Designing a nanobody against ribosomal RNA large subunit methyltransferase H

The target is ribosomal RNA large subunit methyltransferase H from an unclassified Candidatus Peregrinibacteria organism.

Target sequence (possibly one domain of the protein): MFKITLIVVGKIKKDYENLEKEFTKRIKSFADLQTIEIPEGKTNDKERNKVIEGERILTSLPNGDNAPIFITLDEHGQELNSIAFANLLNNEKNFGKGKILFVIGGPYGLSSSILNQAKMKLSLSKMTFTHQMARLFFLEQLYRAFTIIEKKTYHY

Starting nanobody, numbered sequentially along the chain: QVQLVESGGGSVQPGGSLRLSCVVSGYTFSNYMFGWFRQVPGKGLEWVSGIVWGTTLTYYADSVKGRFTISQDNAKNTVYLQMNSLKPEDTAMYYCAANDLNYYYPPSYSYWGKGTQVTVSS

Predicted starting complex, target first:
Amino acid sequence: MFKITLIVVGKIKKDYENLEKEFTKRIKSFADLQTIEIPEGKTNDKERNKVIEGERILTSLPNGDNAPIFITLDEHGQELNSIAFANLLNNEKNFGKGKILFVIGGPYGLSSSILNQAKMKLSLSKMTFTHQMARLFFLEQLYRAFTIIEKKTYHY
Amino acid sequence: QVQLVESGGGSVQPGGSLRLSCVVSGYTFSNYMFGWFRQVPGKGLEWVSGIVWGTTLTYYADSVKGRFTISQDNAKNTVYLQMNSLKPEDTAMYYCAANDLNYYYPPSYSYWGKGTQVTVSS
């Protein structure tokens, strides 16, 4: 079973909650999806909040030789179209450990210590999104990638 | 149009090391996976290692894990295969190949170099 861990900072807004649940449910028909919510930093200092959130993320990361590959969402990261994203997931299944960990930061993004540990930085778009919208768009794209994988596997 | 040129092959004694290079030109996308394949005459092509360009996502066949390391230098448009603790069974023609992740599912390596020979013998 393909295993995905999604680390997110903060709770989803109520207005987005039903959509998040819907895409999460759909993804779970294809993969073993686990979501870990990290509390947001609550100081008045944006940079300190990023550091606090980064430390909480680091505490949640698995260690050792069986740890999943670690990918961050970052607006300055590498952009993939939907086929390339499906290929990325399938490469991990076929040539890797079949385990992927995605990290989505809070309102101010991810600390440099987190970004420097990632095997890849993934960008959804050159445009800036709120972390809440980025989280929702990512779930839709993850579901879409699985629909590509399942159809390509069936057709050859 | 992507073009791949391998170099760095040669003869070495068992236990020795070689570093293969694959210089990439005509590159227009950041979403490529590069691979090293090898072939012993009269046998099929064997996948050895892969790397997603611009990342540290790397993959290895079980037969080479711990001995071979794939890497890249983006400034030089070059993919490397560092081969340590070489064995006679590593003797093969080694090919660099590229797969454009944007266009195909399942992925297909569409671009190939001409290969570089590695010979491990006493």

All structures and binding effects here are computed estimates that experiments would have to confirm.

1. Leu57→His/Tyr59→Ile, both in CDR2 of the starting design, is predicted to impair binding severely. Leu57 originally rests against the target's Ile69, Lys119 and Met120, while Tyr59 hydrogen-bonds to target Glu92 and lies against Glu92, Phe95 and Gly96. The variant cannot be placed reliably on the target, so its contacts are unknown. A polar ring in a greasy site or the loss of the tyrosine could each be responsible. The starting sequence remains the working design.

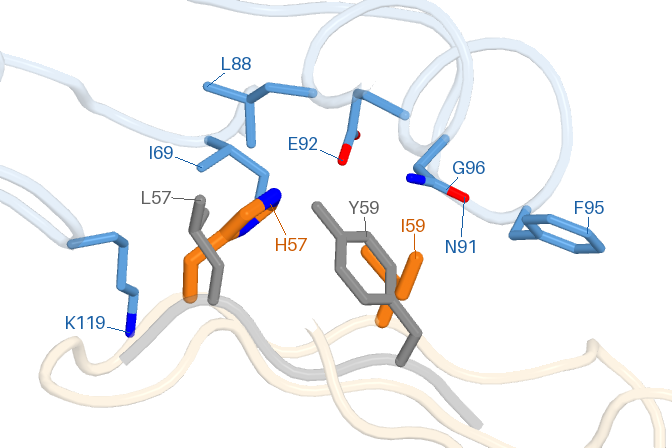
Leu57→His/Tyr59→Ile near target Ile69, Glu92, Phe95 and Lys119, with old side chains in gray, new ones in orange and target residues in blue. Throughout, dashed lines are the polar contacts of just the one model drawn; only those that persist from model to model count as bonds in the text.

2. Thr55→Ile/Tyr104→Phe, in CDR2 and CDR3 respectively, is also predicted to impair binding. Ile55 touches target Met120 as threonine did. Phe104 gives up a backbone hydrogen bond to target Asn87 and settles against Ile83, Ala86, Asn87, Asn90, Ile148 and Ile149. Meanwhile, binder Asn31 and Thr56 lose their hydrogen bonds to the target backbone at Glu79 and Lys119. The extra packing apparently does not make up for these losses, and the variant is dropped.

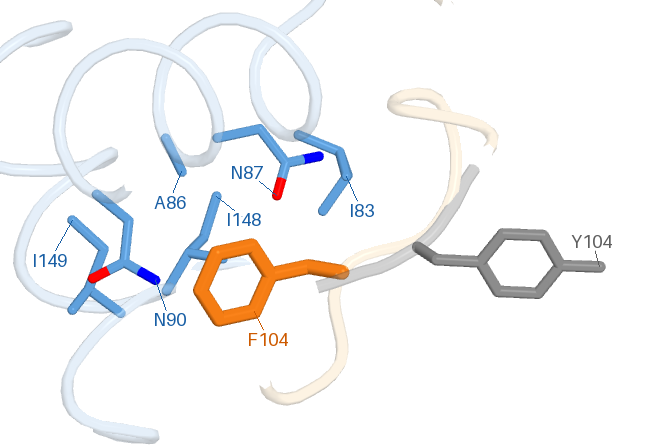
Tyr104→Phe with target Ile83, Ala86, Asn87, Asn90, Ile148 and Ile149.

3. Thr56→Asp/Leu57→Ile, in CDR2, is predicted to improve binding. Asp56 keeps the backbone-to-backbone hydrogen bond with target Lys119 and trades threonine's side-chain bond for packing against that lysine. Ile57 covers the same target residues as leucine. Elsewhere, binder Met33, Val52 and Tyr59 gain contact with target Phe95, Leu88 and Ile69 respectively, although binder Asn102 loses its backbone bond to Asn81. A snugger hydrophobic fit may explain the gain, which cannot be assigned to either substitution alone. Both enter the working design.

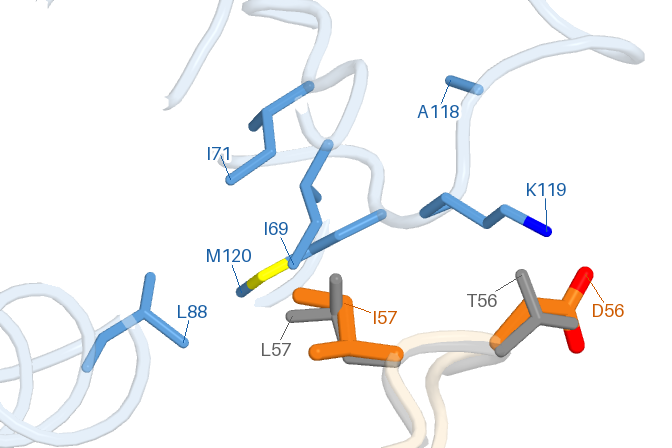
Thr56→Asp/Leu57→Ile beside target Ile69, Leu88, Lys119 and Met120.

4. With Leu101→Arg/Tyr105→Met in CDR3, binding is predicted to be greatly impaired. Leu101 sits against target Ala84 and Asn87. Arginine instead hydrogen-bonds to the Ala84 backbone and lies along Asn87 and Leu88, while binder Val52 loses its contact with Leu88. Met105 retains most of tyrosine's neighbors but no longer reaches target Ile148. A bulky charged group crowding this helical surface and the loss of a broad aromatic ring are both plausible costs. Neither substitution is kept.

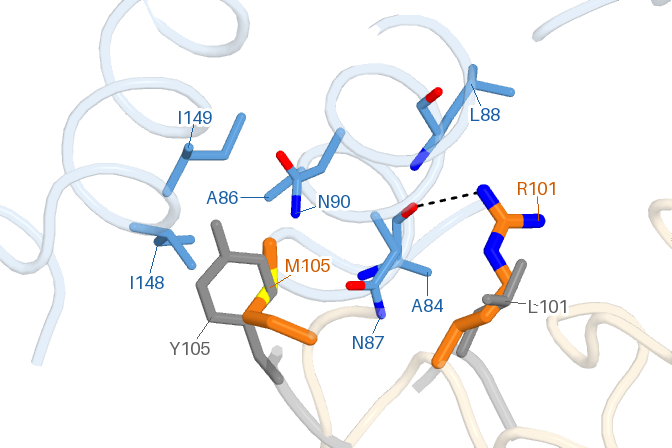
Leu101→Arg/Tyr105→Met with target Ala84, Asn87, Leu88, Asn90, Ile148 and Ile149.

5. The CDR3 pair Asn99→Gln/Tyr103→Gln is predicted to improve binding. Asn99 has no lasting contact with the target, whereas glutamine, one methylene longer, hydrogen-bonds to target Asn91. Position 103 only grazes target Ile83 before and after. Binder Asn102 regains its backbone bond to target Asn81 but loses its side-chain bond, and binder Tyr59 loses a contact with Asn91. The longer reach of Gln99 is the likeliest benefit, though it is not tested separately. Both glutamines are carried forward.

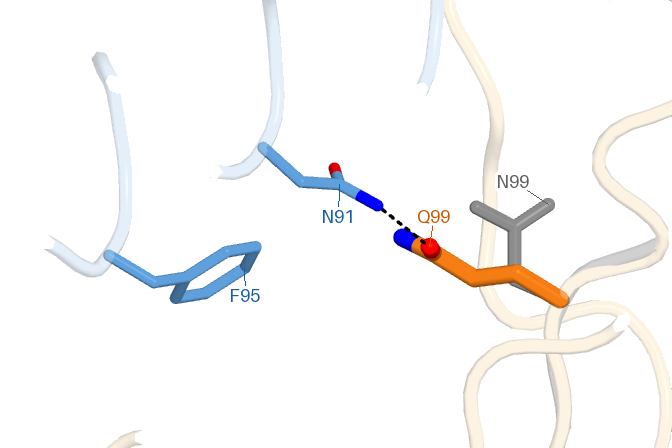
Asn99→Gln with target Asn91 and Phe95.

6. Thr55→Glu/Asn102→Ser is predicted to impair binding sharply. Glu55 still touches target Met120, and Ser102 keeps the backbone bond to target Asn81 but no longer packs against it. In CDR1, binder Asn31 loses its bond to target Gln78 and its contact with Leu80, and binder Met33 parts from Asn91. The pattern suggests that the substitutions disturb how neighboring loops sit on the target. The working design is unchanged.

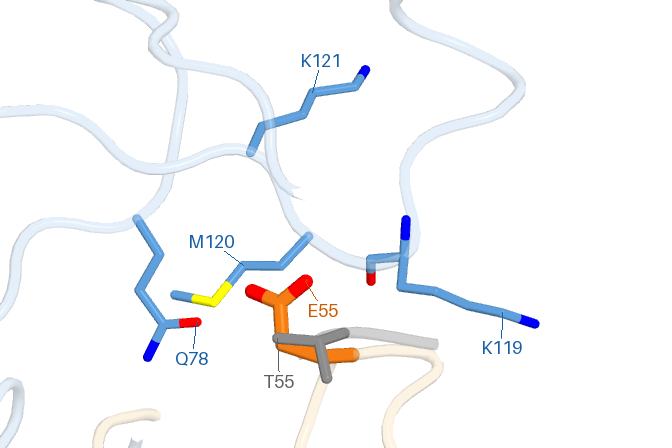
Thr55→Glu near target Gln78, Lys119, Met120 and Lys121.

7. Asp56→His is predicted to leave binding essentially unchanged. Histidine makes the same backbone-to-backbone bond with target Lys119 and packs against it as aspartate does. An acid beside a lysine invites a charge-based explanation, but removing the negative charge has no evident cost. The main chain probably does much of the work here. Asp56 stays.

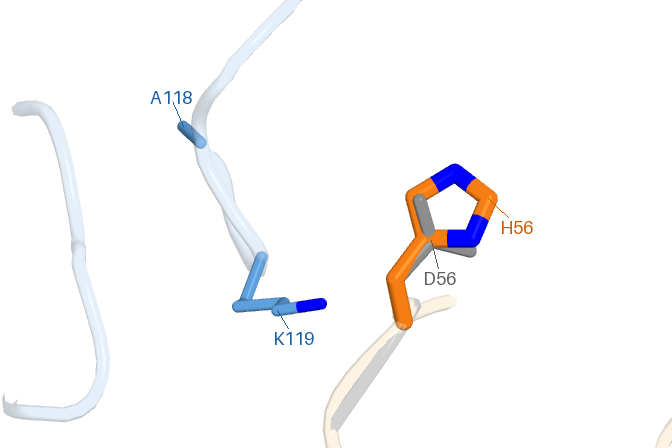
Asp56→His beside target Ala118 and Lys119.

8. For Gly54→Glu/Leu101→Val, the prediction is badly impaired binding. Position 54, in CDR2, only brushes target Gln78 with either residue. Val101 has no persistent target contact, losing leucine's packing and backbone bonds at Ala84 and Asn87. Binder Asn31 also loses both hydrogen bonds and Val52 leaves target Leu88, while binder Gln99 gains a bond to Asn87. Valine may be too short to seat CDR3, although replacing a flexible glycine could also distort CDR2. The variant is discarded.

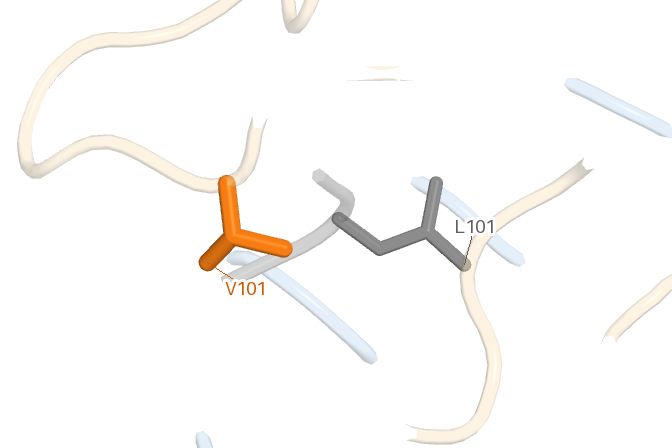
Leu101→Val, with the old binder laid onto the new pose and no target residue near enough to draw.

9. Thr55→Asn alone is predicted to impair binding. Asparagine keeps the contact with target Met120 and adds a hydrogen bond to target Gln78, so the contacts do not explain the result. Threonine's compact, branched, hydroxyl-bearing side chain may suit the shape of this loop. An added hydrogen bond need not be a net gain, since both partners must give up bonds to water. Thr55 is retained.

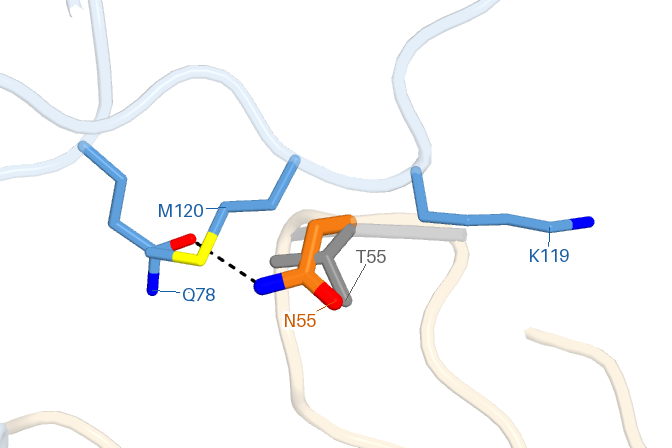
Thr55→Asn with target Gln78, Lys119 and Met120.

10. Tyr59→His is likewise predicted to impair binding. Histidine preserves the hydrogen bond to target Glu92 and still touches Phe95, but the packing against Glu92 and Gly96 disappears. Binder Met33 also loses contact with Phe95. Because the hydrogen bond survives, this single substitution suggests that the size of the tyrosine ring matters as well as its polar tip. The working design keeps Tyr59.

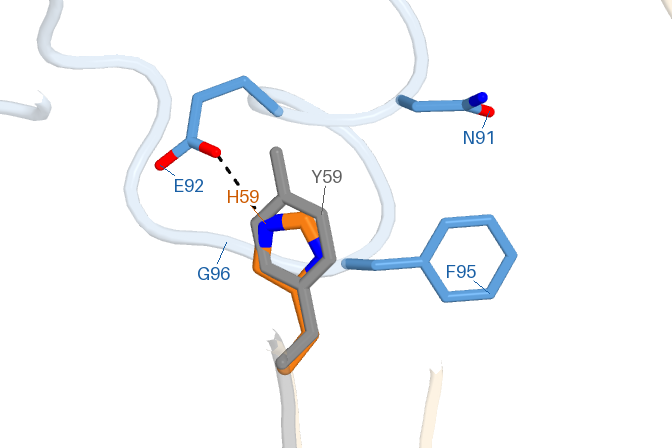
Tyr59→His with target Asn91, Glu92, Phe95 and Gly96.

11. Asp56→Ile/Tyr59→Arg is predicted to impair binding drastically. The residues replaced normally engage target Lys119 and the Glu92, Phe95 and Gly96 patch, and the variant yields no trustworthy bound arrangement. Arginine could in principle pair with Glu92, but nothing here supports that. Since position 56 tolerates histidine and position 59 does not, the loss of tyrosine is the stronger suspect, though isoleucine may contribute. Neither is adopted.

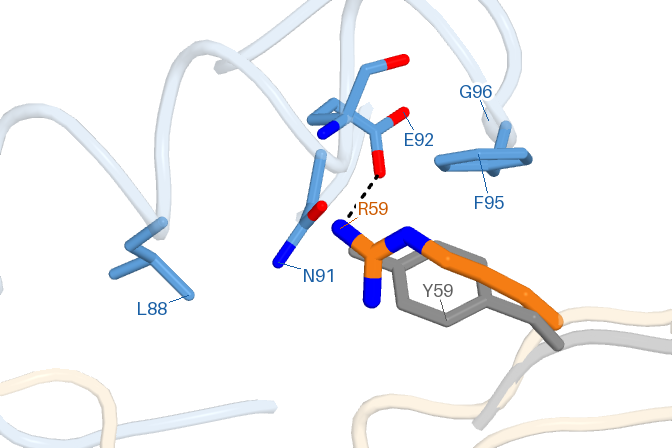
Tyr59→Arg near target Leu88, Glu92, Phe95 and Gly96.

12. Tyr109→Phe, in CDR3, is predicted to improve binding. The tyrosine only skims target Phe95, whereas phenylalanine packs against it, joining binder Met33, Trp47 and Tyr59 around that ring. Removing the hydroxyl probably lets the side chain approach a nonpolar partner without burying a polar group. Binder Tyr105 loses contact with target Asn87, evidently an acceptable price. Phe109 joins the working design.

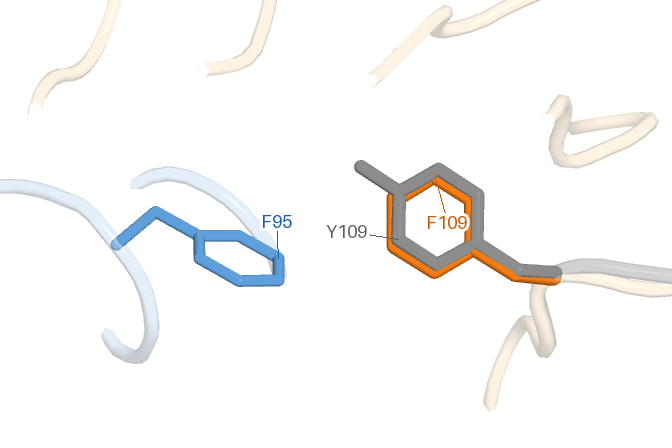
Tyr109→Phe beside target Phe95.

13. Binding is predicted to be impaired by Tyr105→Arg/Phe109→Leu. Tyr105 hydrogen-bonds to target Asn90 and covers Ala86, Asn90, Ile148 and Ile149. Arginine loses these contacts and brings a positive charge close to target Lys151, while Leu109 makes no stable contact with Phe95. Binder Tyr104 picks up target Ile83 and Ile148, but binder Asn102 lets go of Asn81. Charge repulsion and the removal of two aromatic rings probably both count against the variant, which is set aside.

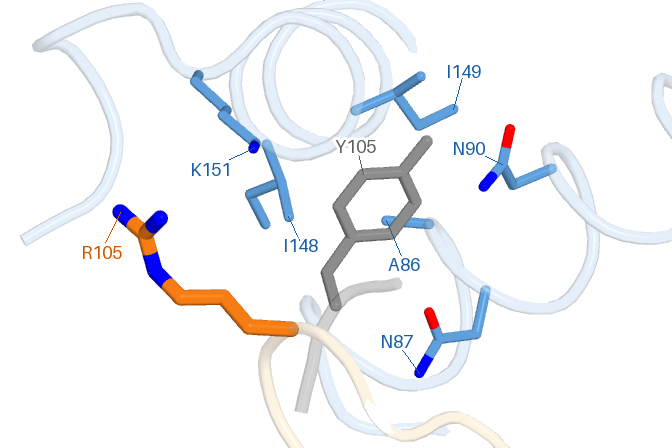
Tyr105→Arg with target Ala86, Asn90, Ile148, Ile149 and Lys151.

14. Thr55→Val/Tyr59→Ser is predicted to impair binding heavily. Valine resembles threonine in shape, yet it only grazes target Gln78, Lys119 and Met120. Serine loses the bond to target Glu92 and scarcely reaches Phe95 and Gly96. Binder Asn31, Met33 and Val52 also lose their packing on target Leu80, Phe95 and Leu88, despite new contacts from Gln103 and Tyr104. CDR2 seems to loosen at two points at once, so Thr55 and Tyr59 remain.

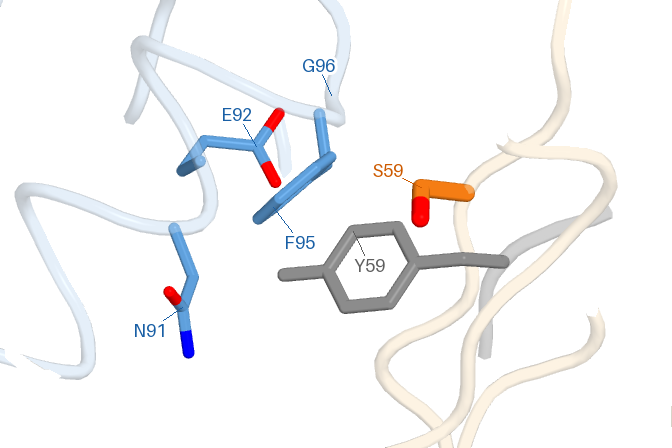
Tyr59→Ser with target Asn91, Glu92, Phe95 and Gly96.

15. Asn102→Asp/Tyr105→Phe is predicted to have little effect on binding. Aspartate, similar in shape to asparagine, preserves the backbone bond and packing at target Asn81. Phe105 cannot hydrogen-bond to target Asn90 through its side chain, but it keeps all of tyrosine's packing and adds Asn87. Unless the two substitutions offset each other, the ring at 105 matters more than its hydroxyl. The working design stays as it is.

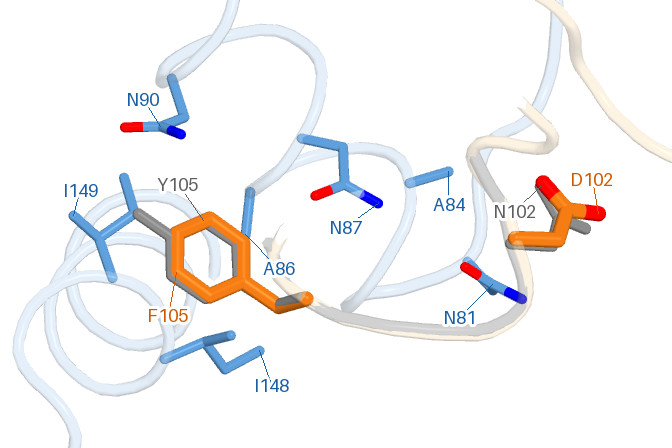
Asn102→Asp/Tyr105→Phe with target Asn81, Ala86, Asn87, Asn90, Ile148 and Ile149.

16. Asn31→Leu/Gly54→Thr is predicted to impair binding profoundly. Asn31 hydrogen-bonds to target Gln78 and the backbone of Glu79, and rests on Leu80. Leucine is about the same size but has no polar side-chain group, and it keeps none of these contacts. Thr54 gains a backbone bond to Gln78, while binder Tyr105 loses target Ala86. The missing amide is a natural explanation, but both variants that replace Gly54 fare badly, so that change may share the blame. Neither substitution goes forward.

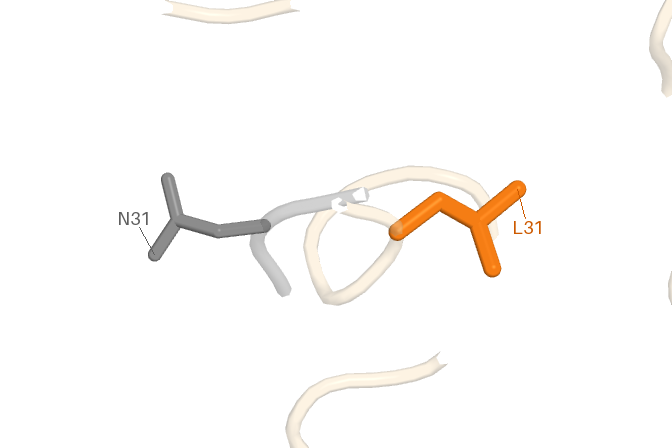
Asn31→Leu, shown with the old binder superimposed on the new pose and no target residue within drawing range.

17. On its own, Thr55→Lys is predicted to impair binding markedly. Like asparagine, lysine touches target Met120 and bonds to Gln78. However, binder Asp56 loses its backbone bond to target Lys119, and binder Asn31 and Val52 lose Leu80 and Leu88. New contacts from binder Tyr59 and Gln103 apparently do not compensate. Every variant replacing Thr55 has fared worse, whether the newcomer is nonpolar, polar or charged, which suggests that threonine helps position CDR2. It stays in place.

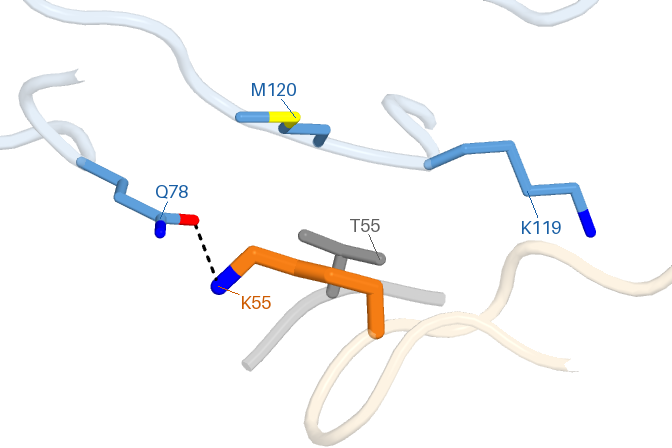
Thr55→Lys near target Gln78, Lys119 and Met120.

18. Ile57→Trp is predicted to impair binding. Tryptophan keeps target Ile69 and Met120 and extends to Ile71, Leu88 and Ile100, but gives up Lys119. Binder Leu101 gains contact with Leu88, and binder Tyr105 loses Ala86. The wider hydrophobic contact looks favorable, so the contacts offer no clear explanation. The large ring may fit only with some strain. Ile57 is kept.

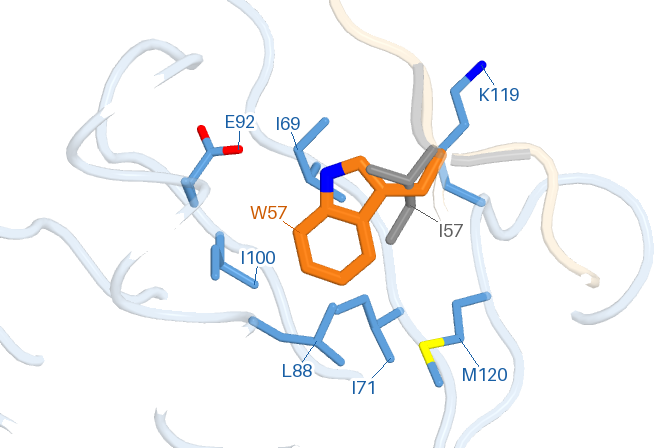
Ile57→Trp among target Ile69, Ile71, Leu88, Ile100, Lys119 and Met120.

The best design overall is the one reached in variant 12, carrying Thr56→Asp/Leu57→Ile/Asn99→Gln/Tyr103→Gln/Tyr109→Phe. It is predicted to bind far better than the starting nanobody, and its interface is modelled with confidence.

Final nanobody sequence: QVQLVESGGGSVQPGGSLRLSCVVSGYTFSNYMFGWFRQVPGKGLEWVSGIVWGTDITYYADSVKGRFTISQDNAKNTVYLQMNSLKPEDTAMYYCAAQDLNQYYPPSFSYWGKGTQVTVSS

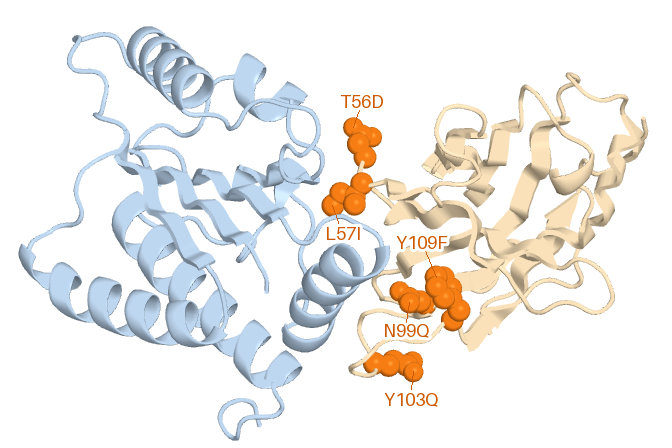
The whole final complex, with the target in pale blue, the binder in pale orange and side chains that differ from the start as orange spheres.

The predictions favor a binder that surrounds target Phe95 with aromatic and nonpolar side chains: Met33, Trp47, Tyr59 and Phe109. Tyrosine is preferred at 59, where it both covers the surface and bonds to target Glu92, and phenylalanine at 109. Against target Ile69 and Met120, they favor a medium aliphatic residue such as isoleucine at binder position 57, with threonine at 55. Position 56 contributes a backbone bond to target Lys119 and accepts aspartate or histidine.

In CDR3, the predictions favor leucine at 101 against target Ala84 and Asn87, and tyrosine or phenylalanine at 105 over target Ala86, Ile148 and Ile149. The preferred polar contacts come from binder Asn31 at target Gln78 and Glu79, Gln99 at target Asn91, and asparagine or aspartate at 102 beside target Asn81. These preferences rest on paired substitutions and are therefore less certain.

The predictions argue against replacing binder Thr55 or Tyr59, putting tryptophan at 57, and, more tentatively, replacing Gly54 or putting arginine at 101 or 105, the latter close to target Lys151. Above all, they favor small adjustments of shape that preserve the surrounding contacts, since an extra hydrogen bond or a larger side chain does not by itself improve predicted binding.